The binder covers an exposed strand edge on a bacterial Lrp/AsnC family transcriptional regulator, along with the loop that follows it and a neighboring helix. The strand offers backbone hydrogen bonds, the loop an aromatic ring, and the helix a mix of nonpolar and charged side chains.

Target sequence: MRLDRIDFDILRVLQEDARIANKELAARVGVAPSTCLERVRRLVRGGAIRGYRTEVDPRVLGIGLQAMMAIRLLQHARVSFEKLERELLALPEVVSVYLLTGAQDLLVHVAVRDVEHLRDLLQQMTARGDVAHVETSLVFEVARAQTLPNYCE

Starting design, a 71-residue minibinder: SLTEAVKSFLGRPPLLRRLIEDAAREAEVPVRIEIVGGYVGITAPDTTTAKNIERFIRALELLLEKAKENQ

The two are predicted to dock like this:
């Protein structure tokens, strides 16, 4: 799917305010409302828009501690990262998983209630036959940009 | 919370670093500490033994609480 300038403008505005009314979005990108609506539908169908999310303050969900686990796998386990990624994301504590090159194979961002929960999660992960080493960094602040950079303009 | 306690000492970086170092020493868990621009990073390089991180965090919580009582 080739995107044009109007499509990129739609993507930018929606990343800043996903709840913008279609009429206002259309006005901001310079098209008729019906054209804007069809463009947005095409972006969803084509996979350019993967979904919409609400950002929530973790404290209101009882999340008292966050950590980043840097994991090195045993050599035999390094052949199926896709399966491991799915298994990790199935854990309720896992916020995101990063596959890396270098000294560590994975970074796993976790959100837990407290230190006992973190310990129990680490025990669960290190009991796996595929983990060689874990380095844990405490996460005190998470901040994310609203928009991804666009290098196609 | 631990996060709030640590952040309350960001205005006094040498004290915060010392408290983290003392907690690491008491727990016998080496840590790497970065305190930059009002942010703190604490990394335990070996948490393959899950109790290492628990021992460190509990020691840090105690030291932060004692330091707060003495302010």
């Amino acid at each position: 799917m080739r995107l044009d300038r109007i499509d990129f403008d739609i993507l930018r505005v929606l990343q800043e305010d996903a709840r913008i009314a279609n009429k206002e979005l259309a006005a901001r990108v310079g098209v008729a409302p019906s054209t804007c609506l069809e463009r947005v539908r095409r972006l969803v169908r084509g996979g350019a828009i993967r979904g919409y999310r609400t950002e929530v303050d973790p404290r209101v969900l009882g999340i008292g501690l966050q950590a980043m686990m840097a994991i090195r796998l045993l050599q035999h386990a390094r052949v199926s990262f896709e399966k491991l990624e799915r298994e990790l994301l199935a854990l309720p504590e896992v916020v995101s998983v990063y596959l890396l090159t270098g000294a560590q194979d994975l970074l796993v961002h976790v959100a837990v209630r407290d230190v006992e929960h973190l310990r129990d999660l680490l025990q669960q992960m290190t009991a796996r036959g595929d983990v060689a080493h874990v380095e844990t960094s405490l996460v005190f602040e998470v901040a994310r940009a609203q928009t991804l950079p666009n290098y196609c303009e | 919370s631990l996060t709030e306690a640590v952040k309350s000492f960001l205005g006094r970086p040498p004290l915060l670093r010392r408290l983290i170092e003392d907690a690491a020493r008491e727990a016998e868990v080496p840590v790497r500490i970065e305190i930059v621009g009002g942010y703190v990073g604490i990394t335990a390089p070996d948490t393959t033994t899950a109790k290492n991180i628990e021992r460190f965090i509990r020691a840090l919580e105690l030291l932060l609480e004692k330091a707060k009582e003495n302010q």

All structures and outcomes here are computed, and none is measured in a laboratory.

In the starting model, binder Ile42, Ala44 and Thr47 pair with the backbone of target Leu138, Thr136 and Val134. The binder's first helix rests on target Phe140, and its third lies along the target helix from Val115 to Gln123. Every replacement is made in the binder, on the best design so far, and is judged against that design.

The first variant changes glutamate 54 to threonine. This third-helix glutamate lies against target Val115 and forms a salt bridge with Arg119, though it also sits near the like-charged Glu116. Once threonine is introduced, predicted binding weakens. The binder has no reliable placement, possibly because a short, neutral side chain cannot pair with the arginine.

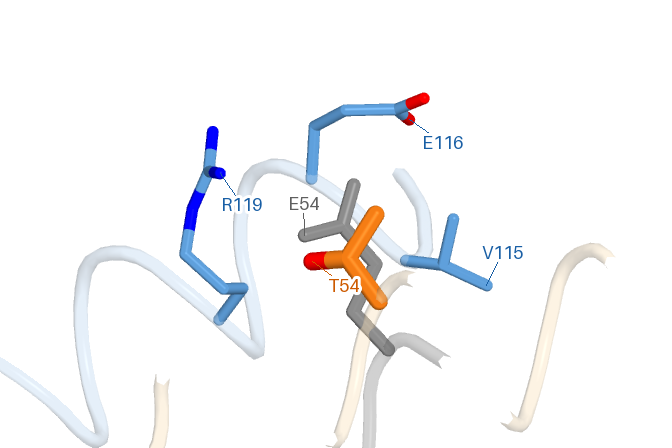
Glutamate 54 to threonine, with the old side chain gray, the new one orange, and target Val115, Glu116 and Arg119 blue. Here and below, any dashes link polar atoms that lie close in one sampled model; a bond that most other predictions lack is treated as absent in the text.

Threonine 48 to asparagine comes with glutamate 54 to aspartate. The loop threonine hydrogen bonds to the backbone of target Val134, while the glutamate pairs with Arg119. The predicted effect is unfavorable, and the docking becomes uncertain. Either polar contact could be disturbed by a change in side-chain reach.

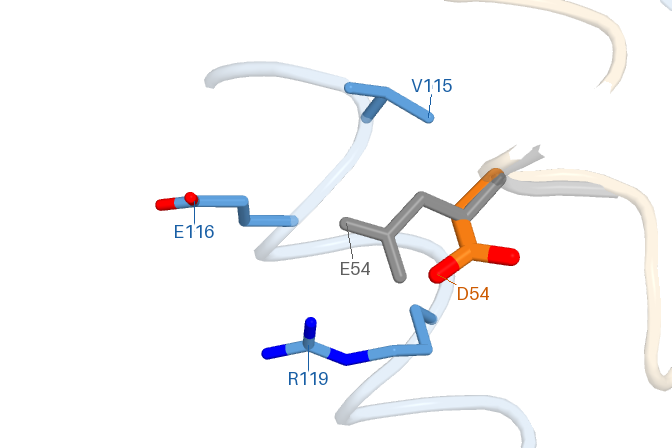
Glutamate 54 to aspartate, overlaid on the earlier pose beside target Val115, Glu116 and Arg119.

Another variant combines leucine 2 to isoleucine, threonine 3 to valine and tyrosine 39 to histidine. Binder Thr3 rests on target Phe140, the leucine grazes target Leu65, Leu138 and Phe140, and the tyrosine brushes Glu141. Predicted engagement with the target fades. With no dependable arrangement to inspect, the loss cannot be assigned to one replacement.

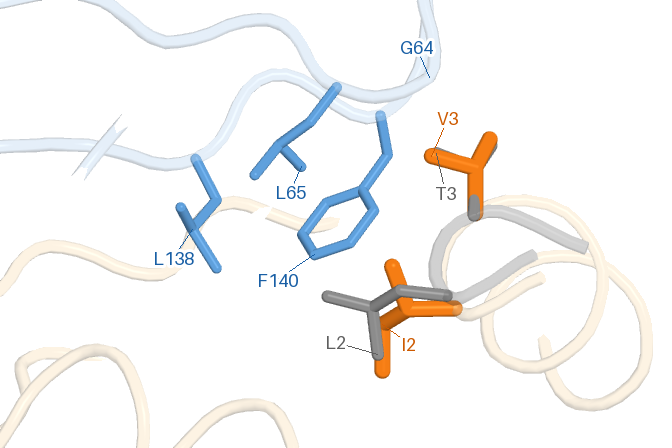
Threonine 3 to valine and leucine 2 to isoleucine, near target Gly64, Leu65, Leu138 and Phe140.

Glutamate 4 to isoleucine alters a first-helix residue that only just reaches target Arg59. The modelled interface is less stable, and the binder's position is unresolved. Even a loose attraction to the arginine may be useful, or isoleucine may suit this polar setting poorly.

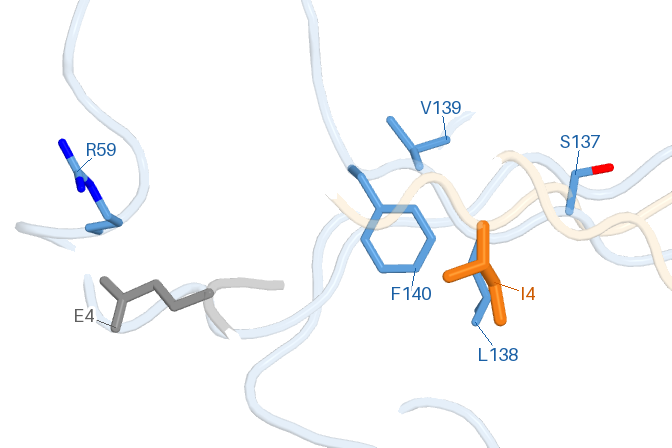
Glutamate 4 to isoleucine, overlaid on the earlier pose with target Arg59 and Ser137 through Phe140.

Glutamate 54 to alanine trims the side chain that meets target Val115 and Arg119 to a methyl group. With alanine in place, the design is predicted to bind more weakly, and no trustworthy pose emerges. As with threonine, losing the salt bridge seems to outweigh any relief from repulsion by target Glu116.

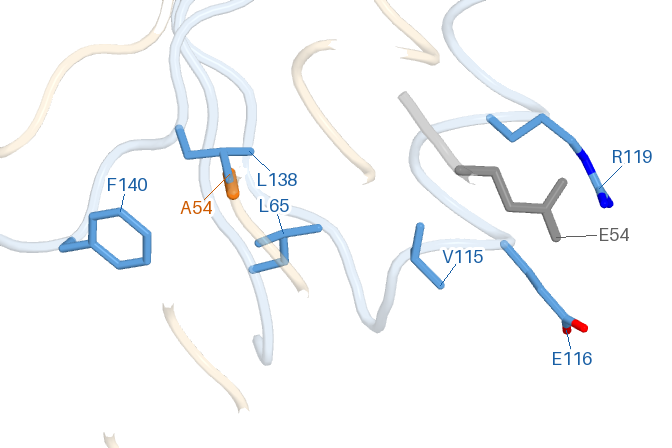
Glutamate 54 to alanine, overlaid on the earlier pose with target residues including Val115, Glu116 and Arg119.

Threonine 3 to asparagine puts an amide where the first helix leans on target Phe140. The computed effect on binding is negligible, and the starting design stays. Asparagine still meets the ring, so threonine appears dispensable for that contact. Binder Lys7 loses its packing and hydrogen bond with Phe140, at no evident net cost.

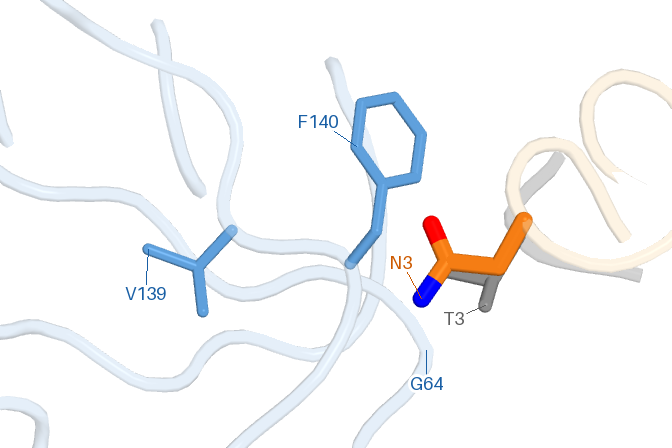
Threonine 3 to asparagine, beside target Gly64, Val139 and Phe140.

Valine 6 to asparagine, proline 45 to methionine and threonine 48 to aspartate come together. The valine touches target Phe140, the proline's backbone bonds to His133, and the threonine bonds to the Val134 backbone. Engagement is expected to fade, and the model cannot place the binder with confidence. Lost nonpolar packing and an altered loop are both possible causes.

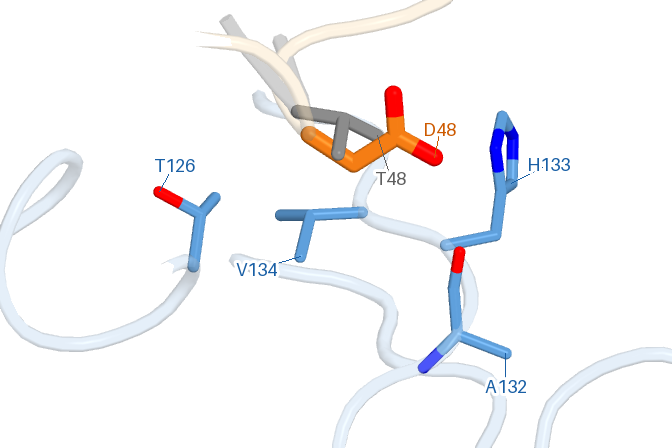
Threonine 48 to aspartate, with target Thr126, Ala132, His133 and Val134.

Valine 40 to proline changes a residue of the binder's second strand that sits against target Phe140. The interface is predicted to be far more stable, and this becomes the best design so far. Proline only skims the ring, but the first helix finds new partners: binder Ser1 and Thr3 reach target Gly64, and binder Leu2 meets target Val115. Meanwhile binder Thr3 leaves target Phe140, binder Ala50 leaves Arg119, and binder Thr47 loses its bond to the Thr136 backbone. Proline's restricted backbone may favor a better overall seating.

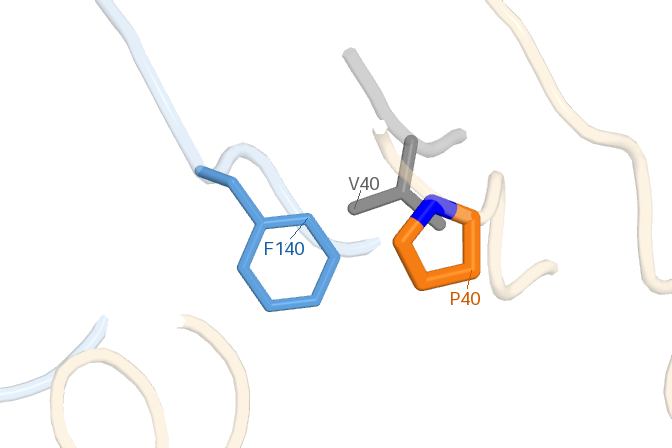
Valine 40 to proline, next to target Phe140.

Proline 45 to asparagine affects the loop residue whose backbone bonds to target His133. Once it is introduced, the design becomes a weaker binder in the prediction. The bond survives, but binder Tyr39 no longer rests on target Phe140. Proline's value here may lie in stiffening the loop.

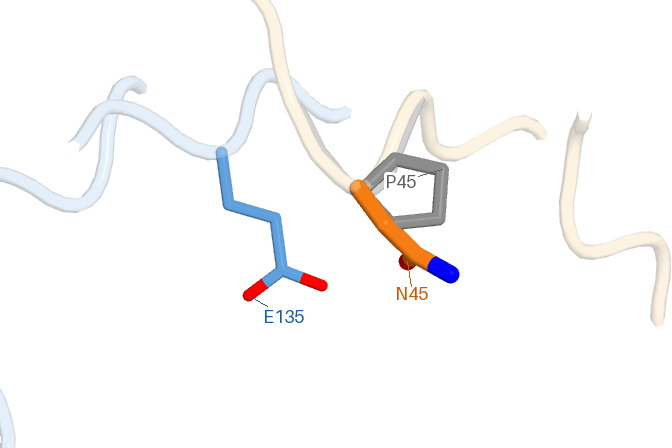
Proline 45 to asparagine, near target Glu135.

Threonine 43 to glutamate, alanine 44 to serine and aspartate 46 to asparagine alter the pairing strand and its exit. The threonine touches target Glu135 and bonds to Ser137, the alanine pairs with Thr136, and the aspartate grazes His133 and Val134. The predicted effect is strongly unfavorable, leaving no credible docking. Repulsion between the new glutamate and target Glu135 is a reasonable suspect, though it is not tested alone.

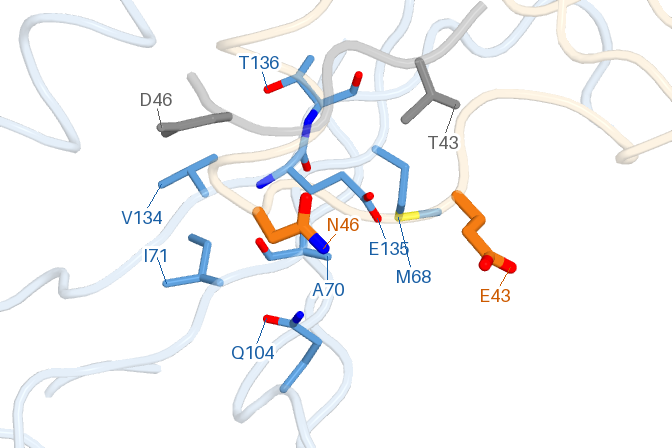
Threonine 43 to glutamate and aspartate 46 to asparagine, overlaid on the earlier pose with target residues including Val134, Glu135 and Thr136.

Threonine 48 to lysine replaces a residue that now touches target His133 as well as bonding to the Val134 backbone. Modelled engagement fades sharply. The lysine contacts target Thr126 and Ala132 instead, while binder Leu2 loses Val115 and binder Lys7 its bond to Phe140. The small hydroxyl side chain probably fastens the loop to the strand edge in a way that lysine cannot.

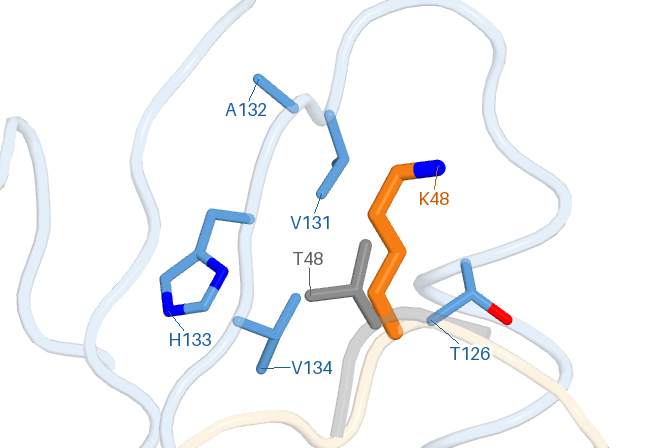
Threonine 48 to lysine, with target Thr126 and Val131 through Val134.

Glutamate 54 to aspartate now appears alone, shortening an acid that pairs with target Arg119 and hydrogen bonds to Gln123. The predicted interface is about as stable as before, and the replacement is not kept. Aspartate holds Gln123 without the salt bridge. Its negative charge near the arginine may still supply something that threonine and alanine lack.

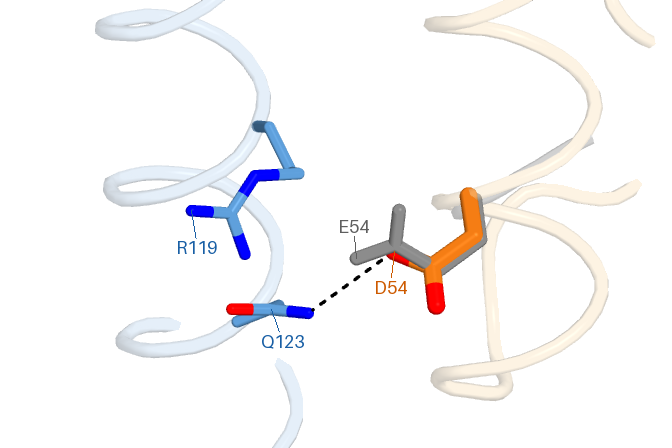
Glutamate 54 to aspartate, beside target Arg119 and Gln123.

The next variant joins tyrosine 39 to histidine, alanine 50 to proline and glutamate 54 to aspartate. The tyrosine lies on target Phe140, the alanine has no lasting contact, and the glutamate holds Arg119 and Gln123. Together they make a tighter predicted binder, and all three are carried forward. Binder Asp54 keeps both polar partners, while His39 and Pro50 make no persistent contact. Proline might steady the start of the third helix, but the contacts do not explain the gain.

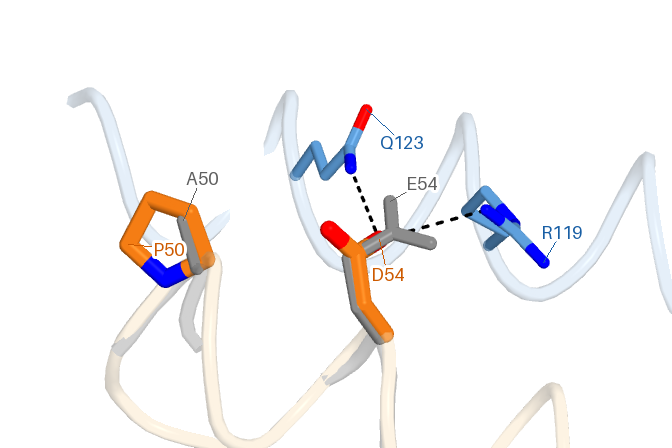
Glutamate 54 to aspartate and alanine 50 to proline, with target Arg119 and Gln123.

Phenylalanine 9 to histidine changes a first-helix residue with no regular target partner. No appreciable effect on binding is predicted, and phenylalanine stays. Histidine also remains clear of the target, which probably explains the tolerance.

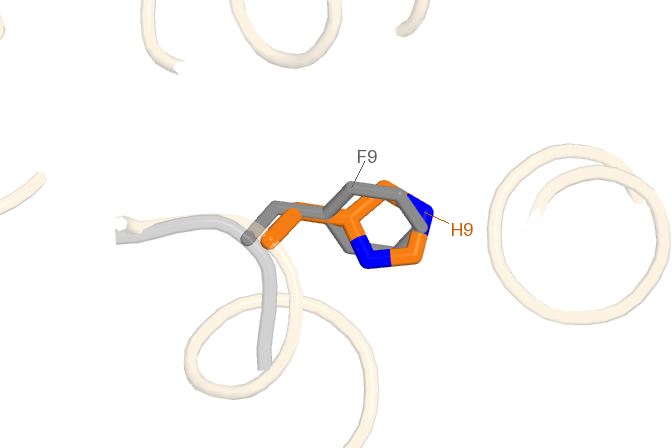
Phenylalanine 9 to histidine, with no target residue near enough to draw.

Proline 30 to lysine adds a charge in a binder loop away from the interface. Computed engagement remains steady, and the replacement is set aside. The lysine finds no partner either, so its charge presumably matters little.

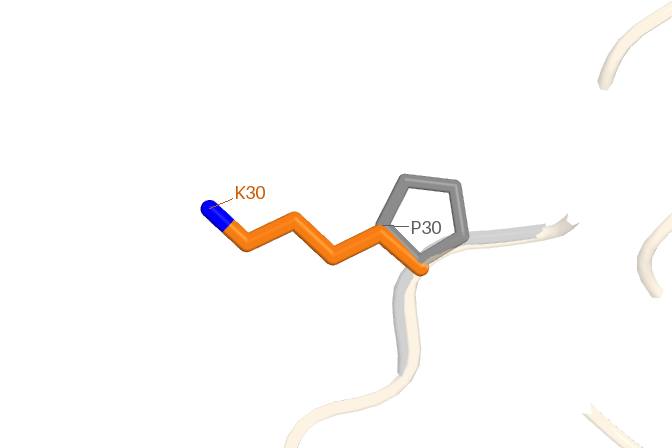
Proline 30 to lysine, with no target residue in drawing range.

Lysine 7 to alanine is paired with aspartate 54 to valine. The lysine lies across target Phe140, bonds to its backbone and pairs with Glu141, while the aspartate holds Arg119 and Gln123. The interface is predicted to be much less stable, with no well-defined pose. Removing salt bridges from both helices is a likely cause, although their shares cannot be separated.

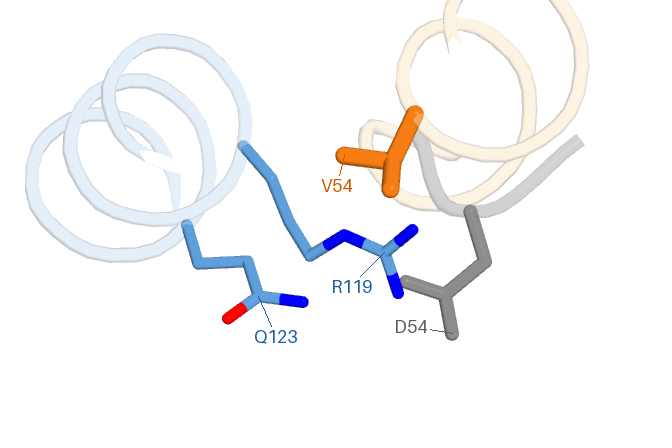
Aspartate 54 to valine, overlaid on the earlier pose near target Arg119 and Gln123.

Isoleucine 42 to phenylalanine enlarges a strand residue that pairs with the backbone of target Leu138 and nestles against Leu138 and Phe140. Once the ring is introduced, expected binding weakens. The Leu138 contacts persist and the first helix gains contacts with target Gly64 and Arg59, but binder Phe42 and Lys7 lose their hold on Phe140, and binder Leu2 leaves Val115. The ring may be too bulky for the space that isoleucine fills.

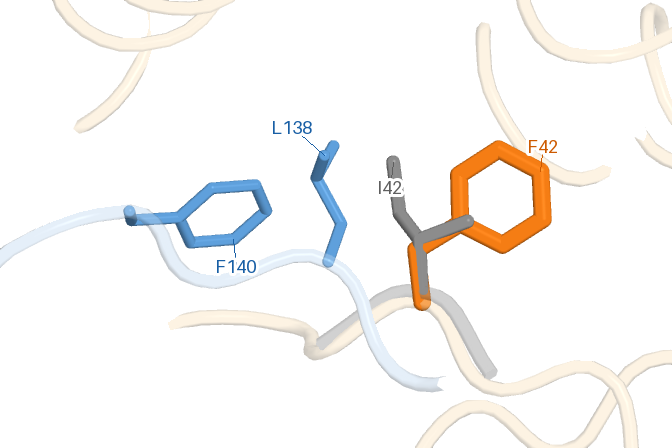
Isoleucine 42 to phenylalanine, beside target Leu138 and Phe140.

Glycine 41 to serine accompanies glutamate 61 to asparagine. The glycine has no consistent target contact, and the third-helix glutamate pairs with target Arg119 while lying close to Glu116. The predicted effect is favorable, and both replacements enter the best design so far. Binder Asn61 hydrogen bonds to Glu116, and Ser41 stays off the target. The amide may turn a repulsion into an attraction, and serine may firm up the strand, but neither is tested alone.

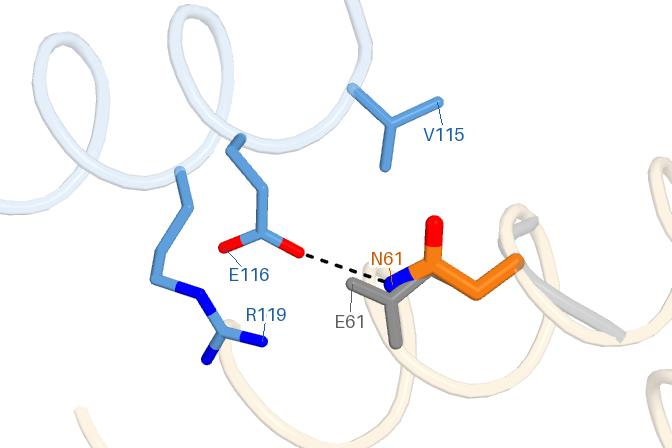
Glutamate 61 to asparagine, with target Val115, Glu116 and Arg119.

Proline 40 to glutamate comes with leucine 60 to methionine. The proline now rests on target Phe140, and the leucine on Val115 and Leu138. The modelled interface is less stable. Methionine keeps both partners, whereas glutamate scarcely reaches Phe140 and binder Lys7 loses its bond there. Losing proline is the likelier cause, given its earlier benefit, though methionine may contribute.

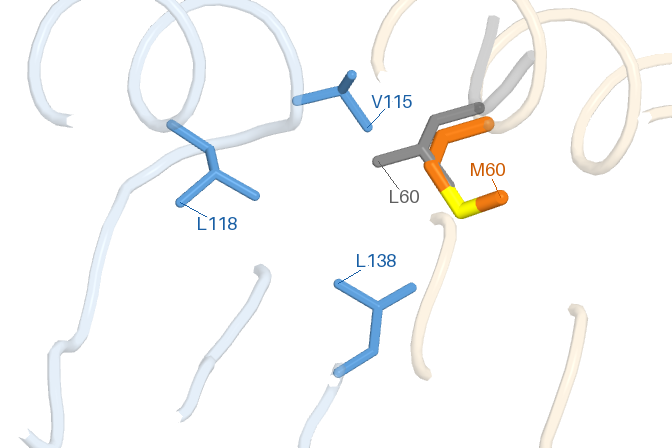
Leucine 60 to methionine, among target Val115, Leu118 and Leu138.

The best design overall carries His39, Pro40, Ser41, Pro50, Asp54 and Asn61. Its interface is confidently modelled, and it is predicted to bind far better than the start.

Final sequence: SLTEAVKSFLGRPPLLRRLIEDAAREAEVPVRIEIVGGHPSITAPDTTTPKNIDRFIRALNLLLEKAKENQ

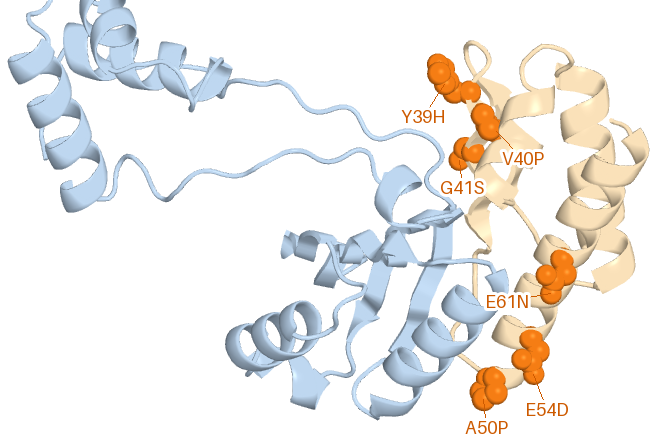
The whole final complex, with the target pale blue, the binder pale orange, and side chains that differ from the start as orange spheres.

The predictions favor a binder that pairs with the target strand from Val134 to Leu138, through the backbone at binder positions 42, 44 and 47, with threonines at 43 and 48 adding hydrogen bonds and proline at 45 in the loop. Around target Phe140 they favor compact nonpolar side chains, namely binder Val6, Ile42 and especially Pro40, with Lys7 reaching across to target Glu141.

Along the target helix, the favored design covers the surface from Val115 to Thr126 and the adjoining strand with binder Ile53, Phe56, Ile57 and Leu60, although the first three are never varied. It places an acid at position 54 near target Arg119, and a neutral amide at 61 beside target Glu116, the latter tested only alongside binder Ser41. The predictions argue against an uncharged residue at binder position 54, lysine at 48, phenylalanine at 42, isoleucine at 4 and giving up the proline at 45. Less directly, they also discourage replacing binder Pro40 or setting an acid against target Glu135.